# An antibody Fv against L-rhamnose mutarotase

The target, L-rhamnose mutarotase from Verminephrobacter eiseniae: MSTEKVAFRMFLIPGCAAEYQRRHAAIWPELSALLRAAGVSDYSIYLDQEHHVLFATLRRSRAHGMDALPAHPVMRRWWAHMADIMRYGTDGTPIVEPLPCMFHMD

The starting Fv: VH: EVQLVQSGAEVKKPGASVKVSCKASGYDFTFYPIHWVRQAPGQGLEWIGGILLMIDKTKYRRKFQGRVTMTADTSTSTVYMELSSLRSEDTAVYYCTRLKLKDGRSYFDYWGQGTLVTVSS VL: DVQVTQSPSSLSASVGDRVTITCRSSQSLLYSFGYNRLSWYLHKPGKAPQLLIYGASTRASGVPDRFSGSGSGTDFTLTISSLQPEDFATYYCLQDGDDSITFGQGTKVEIK

Folding the sequences together gives this model.
Amino acid sequence: MSTEKVAFRMFLIPGCAAEYQRRHAAIWPELSALLRAAGVSDYSIYLDQEHHVLFATLRRSRAHGMDALPAHPVMRRWWAHMADIMRYGTDGTPIVEPLPCMFHMD
Amino acid sequence: EVQLVQSGAEVKKPGASVKVSCKASGYDFTFYPIHWVRQAPGQGLEWIGGILLMIDKTKYRRKFQGRVTMTADTSTSTVYMELSSLRSEDTAVYYCTRLKLKDGRSYFDYWGQGTLVTVSS
Amino acid sequence: DVQVTQSPSSLSASVGDRVTITCRSSQSLLYSFGYNRLSWYLHKPGKAPQLLIYGASTRASGVPDRFSGSGSGTDFTLTISSLQPEDFATYYCLQDGDDSITFGQGTKVEIK
Repeated sequence: MSTEKVAFRMFLIPGCAAEYQRRHAAIWPELSALLRAAGVSDYSIYLDQEHHVLFATLRRSRAHGMDALPAHPVMRRWWAHMADIMRYGTDGTPIVEPLPCMFHMD
Repeated sequence: EVQLVQSGAEVKKPGASVKVSCKASGYDFTFYPIHWVRQAPGQGLEWIGGILLMIDKTKYRRKFQGRVTMTADTSTSTVYMELSSLRSEDTAVYYCTRLKLKDGRSYFDYWGQGTLVTVSS
Repeated sequence: DVQVTQSPSSLSASVGDRVTITCRSSQSLLYSFGYNRLSWYLHKPGKAPQLLIYGASTRASGVPDRFSGSGSGTDFTLTISSLQPEDFATYYCLQDGDDSITFGQGTKVEIK
């Protein structure tokens, strides 16, 4: 079925790259399952080490459930787990900045 | 039925501190942040800061940084806001309010009744 | 810090009038996944603020359909299509951004 490609950036606390990678290598199986159930696939996160910016890309189904994730208990526990090494907003979720697609080639 | 019930009015002298409580009921206390907003006489609404209970963090408006402390007691489902080094311009009604997250959007859905803090010599 | 500025600061109107209040942000409020972090509140003396609109355009539960919100990015509008006696109050826009929450300065809607 149709999926759309989405890009966004997030913000790592300086000095925390190795720890960020380590925690994702041990990603909770229930978080992985939650993301897949929300229609997320092909999720990659890249780091700009100089500016401490995380660039993420993913595909999501047209009927994706990503908007419900901020209220999901598993998602909120993961964010609490990550809160010491990432910037977070006034709602307790990670700061996320959408990025427009400037070019795509199949 | 979600409720936020605040402690009673306070009268303080300049230089003192005030600690206002906000007891939450009717929902999972740590799931949503609690924020504090004040209104001085003749002025608009002003955000002070919030306690992000799920991640155990706080955020304060820069102008209050160093003078405000927000804490929580999960056993009583109560948030506290303490404002120190009080000045006359801190005279205001102080509200606690819950930040709801729904469908990728956030908003203040429930408010405490307000606590009048008067700072006078 | 993100600034939000309302216009007008006050207005006088009669029951039945159409009222329009604007809110301008110093930065885009079009955040995660395409929704705007802008809401509108009504405030009457002696009462706590009351939510009207969130996500720039979504009416809160129980809010009459004469209230509508529009706009995206930096420019937002609250419209009251036919003012009722209970609508005389001060209205605030609010941005709930990354590092801070900011209210507009308020728009007092008074009976003419």

The site spans a helical stretch of the target from M66 to A83, a loop from R87 to P98, and strand residues including V6 and F8. At the start, heavy CDR-H1 and CDR-H2 lie against the helical stretch, both chains gather around loop residues T90 and D91, and light CDR-L1 reaches the strand.

Antibody residues are always marked heavy or light and numbered sequentially along each chain; unmarked residues are the target's. All structures and binding outcomes here come from computational prediction, and none has been measured.

## The edges of CDR-H2, CDR-H3 and CDR-L3

Step 1 is heavy K57->L, at a CDR-H2 lysine that rests against Y88. The prediction is that it probably destabilizes the complex, so the starting design remains the incumbent. Leucine still meets Y88, but heavy L52 leaves that ring and heavy F31 lets go of R76, suggesting that any cost is indirect.

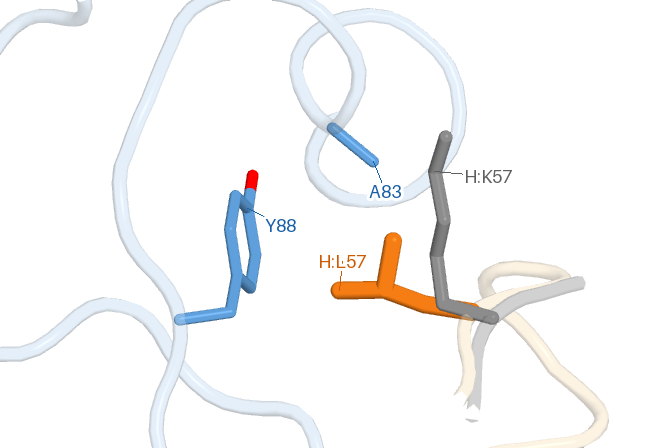
Heavy K57->L beside A83 and Y88, with the old side chain gray, the new one orange and target residues blue. The close-ups each come from a single predicted structure, whose polar contacts are dashed; the discussion ignores those that don't recur across predictions.

Step 2, heavy K102->G, removes a CDR-H3 side chain that has no lasting contact with the target. This is predicted to stabilize the complex and is carried forward. The glycine only grazes D67 and A71, so the benefit may come from freeing the loop's backbone or shedding a charge.

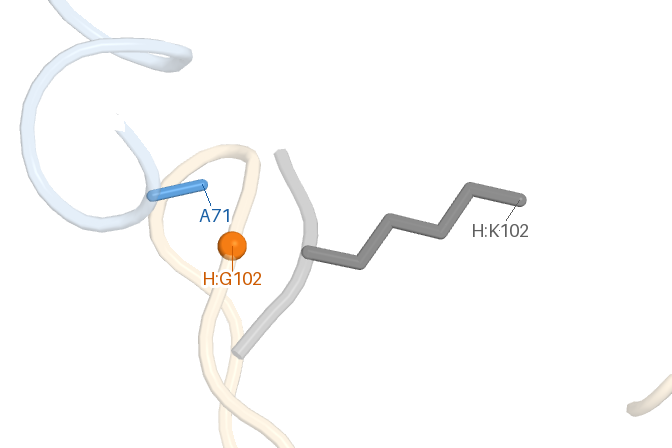
Heavy K102->G beside A71.

In step 3, light D99->N neutralizes a CDR-L3 aspartate that now only brushes R87, T90 and I95. Predicted stability is about the same, and the incumbent stays. Asparagine makes the same glancing contacts, so the charge seems to matter little.

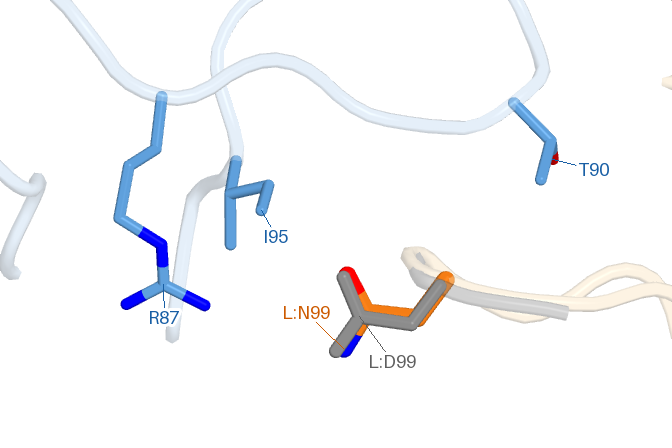
Light D99->N with R87, T90 and I95.

Step 4 is heavy D103->I, at a CDR-H3 residue whose backbone hydrogen bonds to that of D67. It is predicted to destabilize the complex slightly and is dropped. Isoleucine lies against M66 and P70, and heavy R105 gains a salt bridge to D67. However, the backbone bonds to D67 disappear, as does the salt bridge from light R37 to D91, and these losses may just outweigh the gains.

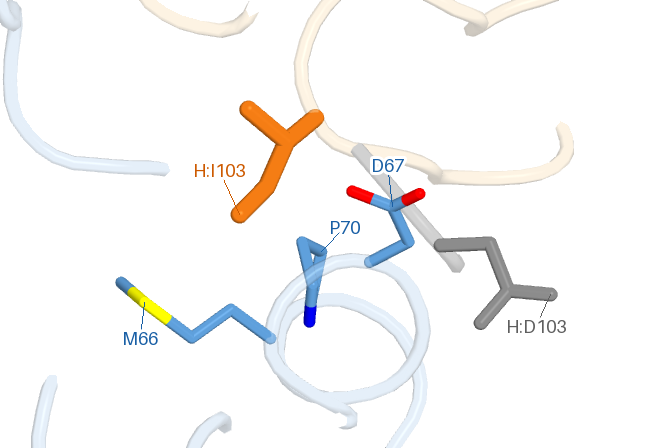
Heavy D103->I with M66, D67 and P70, the old binder superimposed on the new pose.

## CDR-H1 against the helical stretch

Heavy F31 touches A71, P73 and R76, and its backbone hydrogen bonds to R76. Step 5 enlarges it, heavy F31->W. The complex is predicted to be about as stable as before, so phenylalanine stays. Tryptophan keeps P73, R76 and the hydrogen bond, but its larger ring finds no new partner.

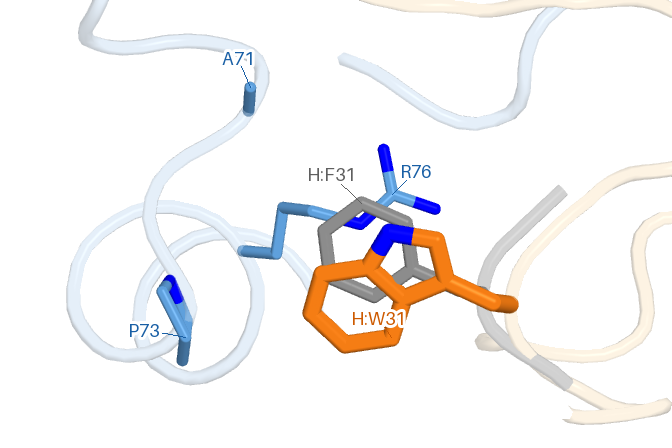
Heavy F31->W with A71, P73 and R76.

Step 6, heavy F31->T, trades the same ring for a small polar side chain. Predicted stability again hardly moves, and the incumbent stands. Threonine gives up the packing but preserves the backbone bond to R76, which suggests that the ring is dispensable in this design.

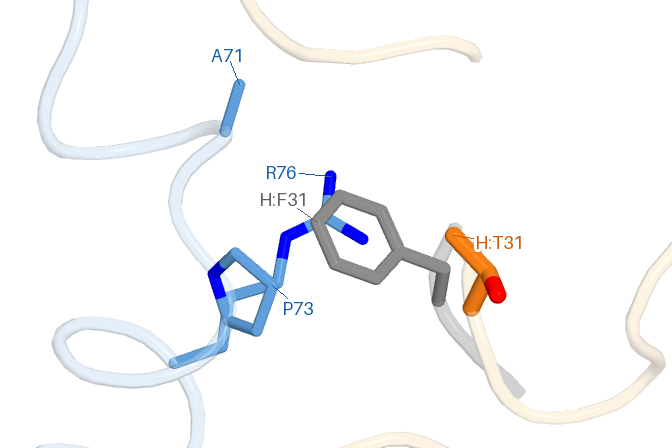
Heavy F31->T with A71, P73 and R76.

## The heavy loops around R76, W79 and Y88

Step 7 combines heavy M54->F, heavy L101->I and heavy D103->L. Beforehand, the methionine touches R76, the leucine touches D91, and the aspartate makes its backbone bond with D67. Together the replacements are predicted to stabilize the complex, and all three enter the incumbent.

Heavy F54 now covers R76, W79 and G92; heavy I101 reaches P70, R76, D91 and T93; and heavy L103 sits against P70 and W79. Heavy R105 also pairs with D67. Broader nonpolar burial around P70 and W79 plausibly repays the lost backbone bonds to D67, though this step cannot assign credit to any one replacement.

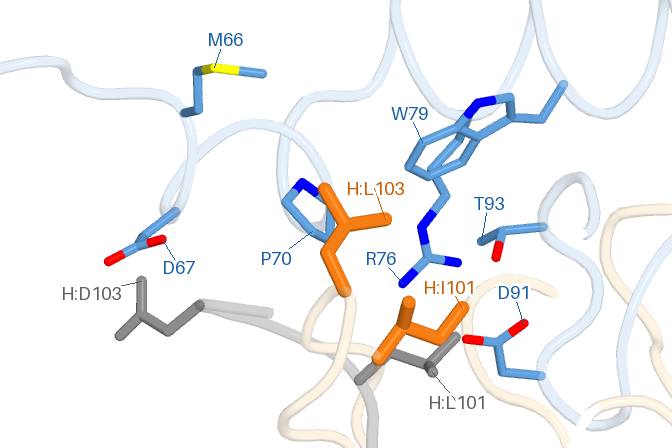
Heavy L101->I and heavy D103->L among M66, D67, P70, R76, W79, D91 and T93.

In step 8, heavy L52->H alters a CDR-H2 leucine lying against Y88 and G92. It is predicted to destabilize the complex greatly and is discarded. Histidine hydrogen bonds to the T90 backbone and touches D91 and G92, but leaves Y88, while heavy F54 slips off W79 and G92. A polar ring here apparently disturbs more packing than its hydrogen bond is worth.

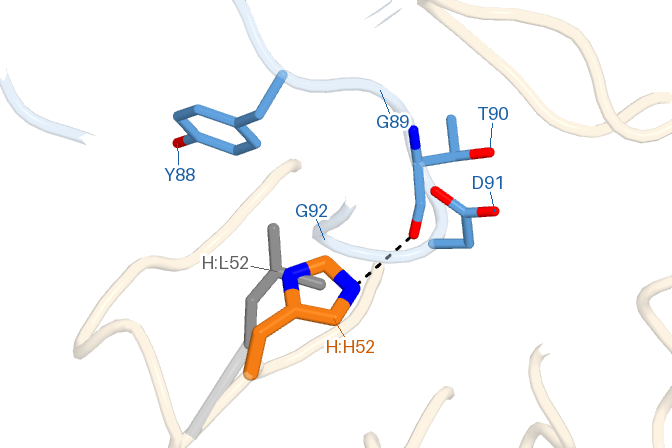
Heavy L52->H beside the target loop from Y88 to G92.

Step 9 is heavy F31->L, where the ring now touches A71 and R76. The replacement is predicted to destabilize the complex, so phenylalanine remains. Leucine holds R76 and the backbone bond but loses A71; heavy I101 also leaves R76, and heavy L103 leaves W79. Since threonine was tolerated earlier, the cost may lie in unsettling the remodelled CDR-H3 more than in losing the ring.

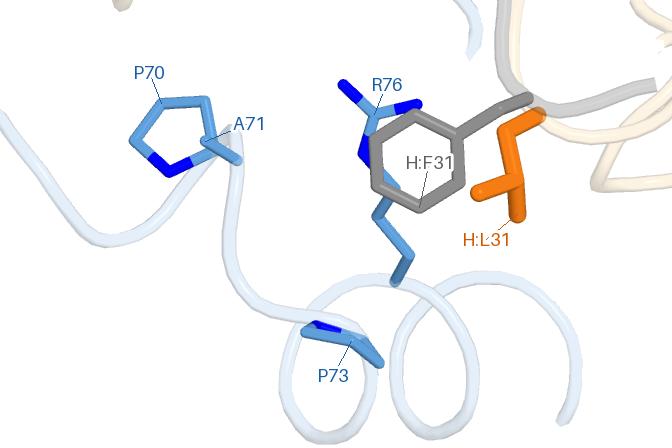
Heavy F31->L with P70, A71, P73 and R76.

Step 10 brings together heavy F54->M, heavy K57->L and heavy I101->G. The phenylalanine contacts R76, W79 and G92, the lysine Y88, and the isoleucine P70, R76, D91 and T93. This set is predicted to destabilize the complex, and none of it is kept. Methionine meets R76 and A80, leucine scarcely reaches Y88, and glycine offers only a backbone bond to R76. Thinner packing is the likely cause, but the individual shares cannot be separated here.

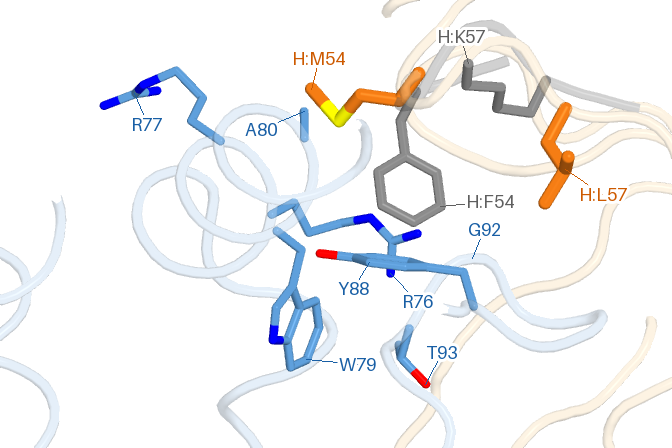
Heavy F54->M and heavy K57->L with target residues including R76, W79, A80 and Y88.

Step 11, heavy F54->A, cuts the side chain on R76, W79 and G92 down to a methyl group. A large destabilization is predicted, and the incumbent is unchanged. Alanine merely skims R76 and A80, and heavy I101 loses R76 too. The position seems to need enough bulk to cover that arginine.

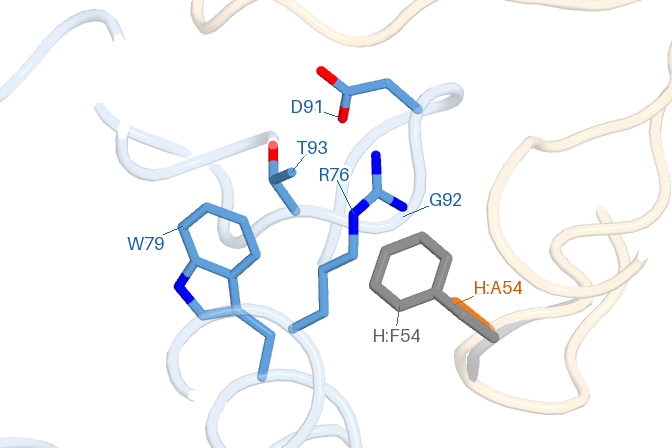
Heavy F54->A with R76, W79, D91, G92 and T93.

## CDR-L1 near F8 and P98

Step 12 is light S32->A, removing the hydroxyl from a serine that leans on P98. It is predicted to stabilize the complex slightly and joins the incumbent. Alanine touches F8 as well as P98, and a methyl group probably suits those nonpolar rings better. Elsewhere, hydrogen bonds form from heavy S106 to D91 and from light D96 to T90, although light D96 also comes near the like charge of D91.

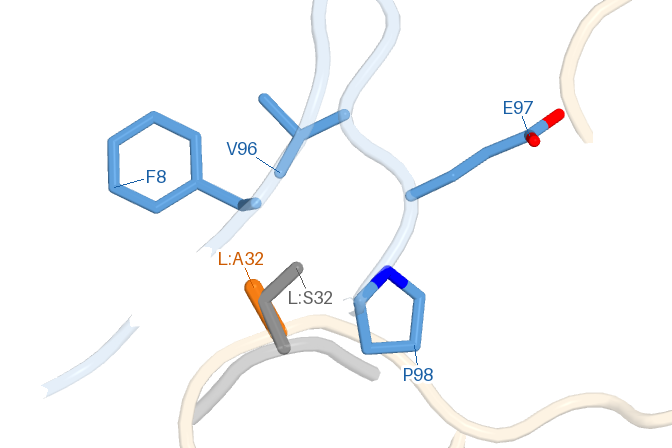
Light S32->A with F8, V96, E97 and P98.

## Both chains around T90 to G92

Step 13 combines heavy L52->T, heavy I101->W and light D96->K. The leucine rests on Y88, the isoleucine on P70, R76 and D91, and the aspartate bonds to T90 near D91. The combination is predicted to destabilize the complex severely and is set aside.

Threonine loses Y88, and lysine finds no stable partner despite the opposite charge on D91. Tryptophan keeps the isoleucine's partners and adds a bond to the D91 backbone. Heavy F54 leaves W79 and G92, as in step 8, which casts suspicion on the loss of heavy L52 without isolating it.

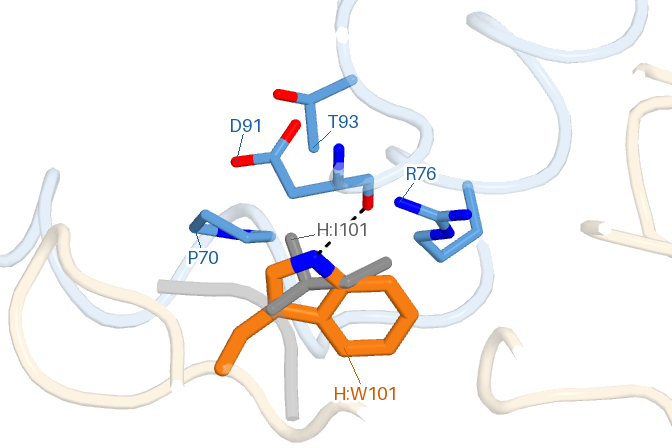
Heavy I101->W with P70, R76, D91 and T93.

In step 14, light D96->E lengthens that same T90-bonded aspartate. Predicted stability is essentially unchanged, and aspartate stays. Glutamate loses the hydrogen bond while remaining close to D91, so that bond appears to contribute little.

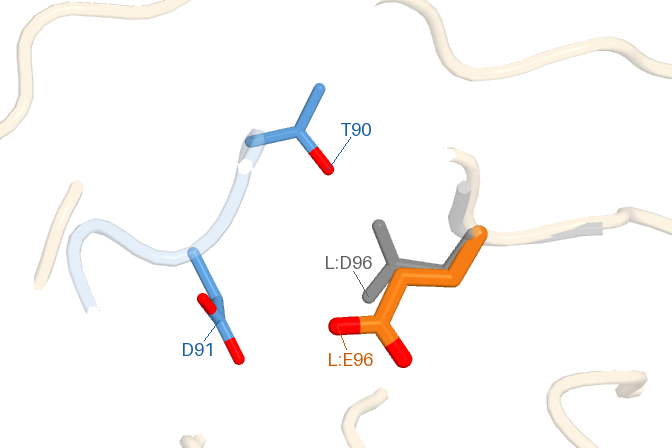
Light D96->E with T90 and D91.

Step 15 makes heavy F54->M alone, replacing the ring on R76, W79 and G92. The effect on the complex is predicted to be roughly neutral, and the incumbent holds. Methionine lies along R76 and R77, apparently an adequate substitute. Although the backgrounds differ, this points to the other replacements as the likelier sources of the gain in step 7 and the loss in step 10.

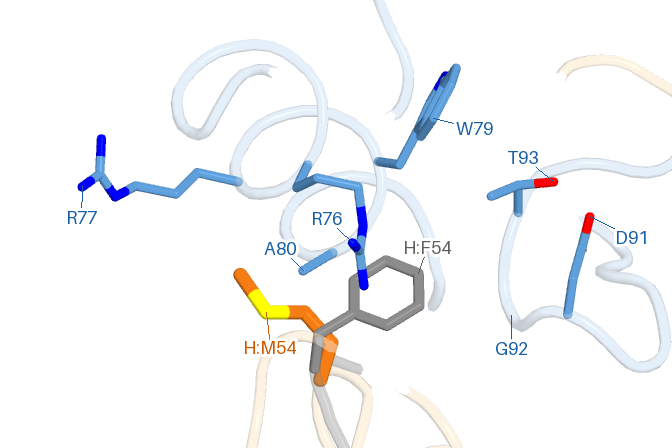
Heavy F54->M with target residues including R76, R77, W79 and G92.

## The whole interface

The best design carries heavy M54->F, heavy L101->I, heavy K102->G, heavy D103->L and light S32->A. Its complex is predicted to be far more stable than the starting one, and its interface is modelled with confidence.

Its sequence: VH: EVQLVQSGAEVKKPGASVKVSCKASGYDFTFYPIHWVRQAPGQGLEWIGGILLFIDKTKYRRKFQGRVTMTADTSTSTVYMELSSLRSEDTAVYYCTRLKIGLGRSYFDYWGQGTLVTVSS VL: DVQVTQSPSSLSASVGDRVTITCRSSQSLLYAFGYNRLSWYLHKPGKAPQLLIYGASTRASGVPDRFSGSGSGTDFTLTISSLQPEDFATYYCLQDGDDSITFGQGTKVEIK

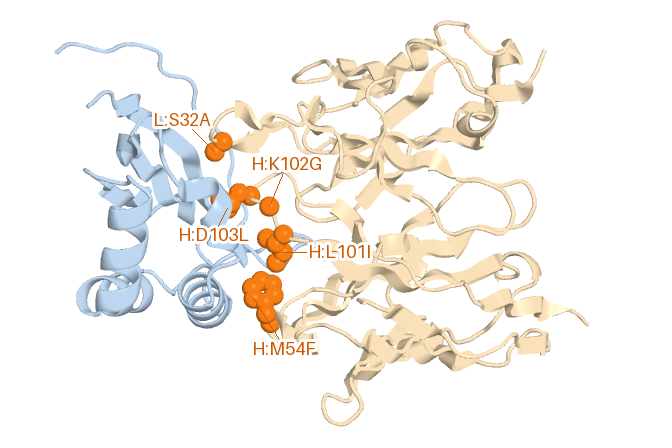
The final complex, with the target pale blue, the binder pale orange and side chains that differ from the start as orange spheres.

The predictions favor nonpolar cover from P70 across R76 to Y88. The clearest preferences are leucine at heavy 52 and a large hydrophobic residue, phenylalanine or methionine, at heavy 54. In CDR-H3 they favor glycine at heavy 102, flanked by heavy I101 and heavy L103, whose benefit is seen only in combination. Alanine at light 32 adds a little, and lysine is probably preferable to leucine at heavy 57.

In both the starting and final models, heavy H35, heavy W47, light G97, light D98 and light I101 hold T90, while light F33 covers V6, F8 and M66, though no step tests them. Conservative replacements at light 96 and light 99 make little predicted difference.

The predictions argue against histidine at heavy 52, a tiny side chain at heavy 54, and leucine at heavy 31 alongside the remodelled CDR-H3. At this site, a new hydrogen bond is not expected to make up for disrupted packing around R76 and Y88.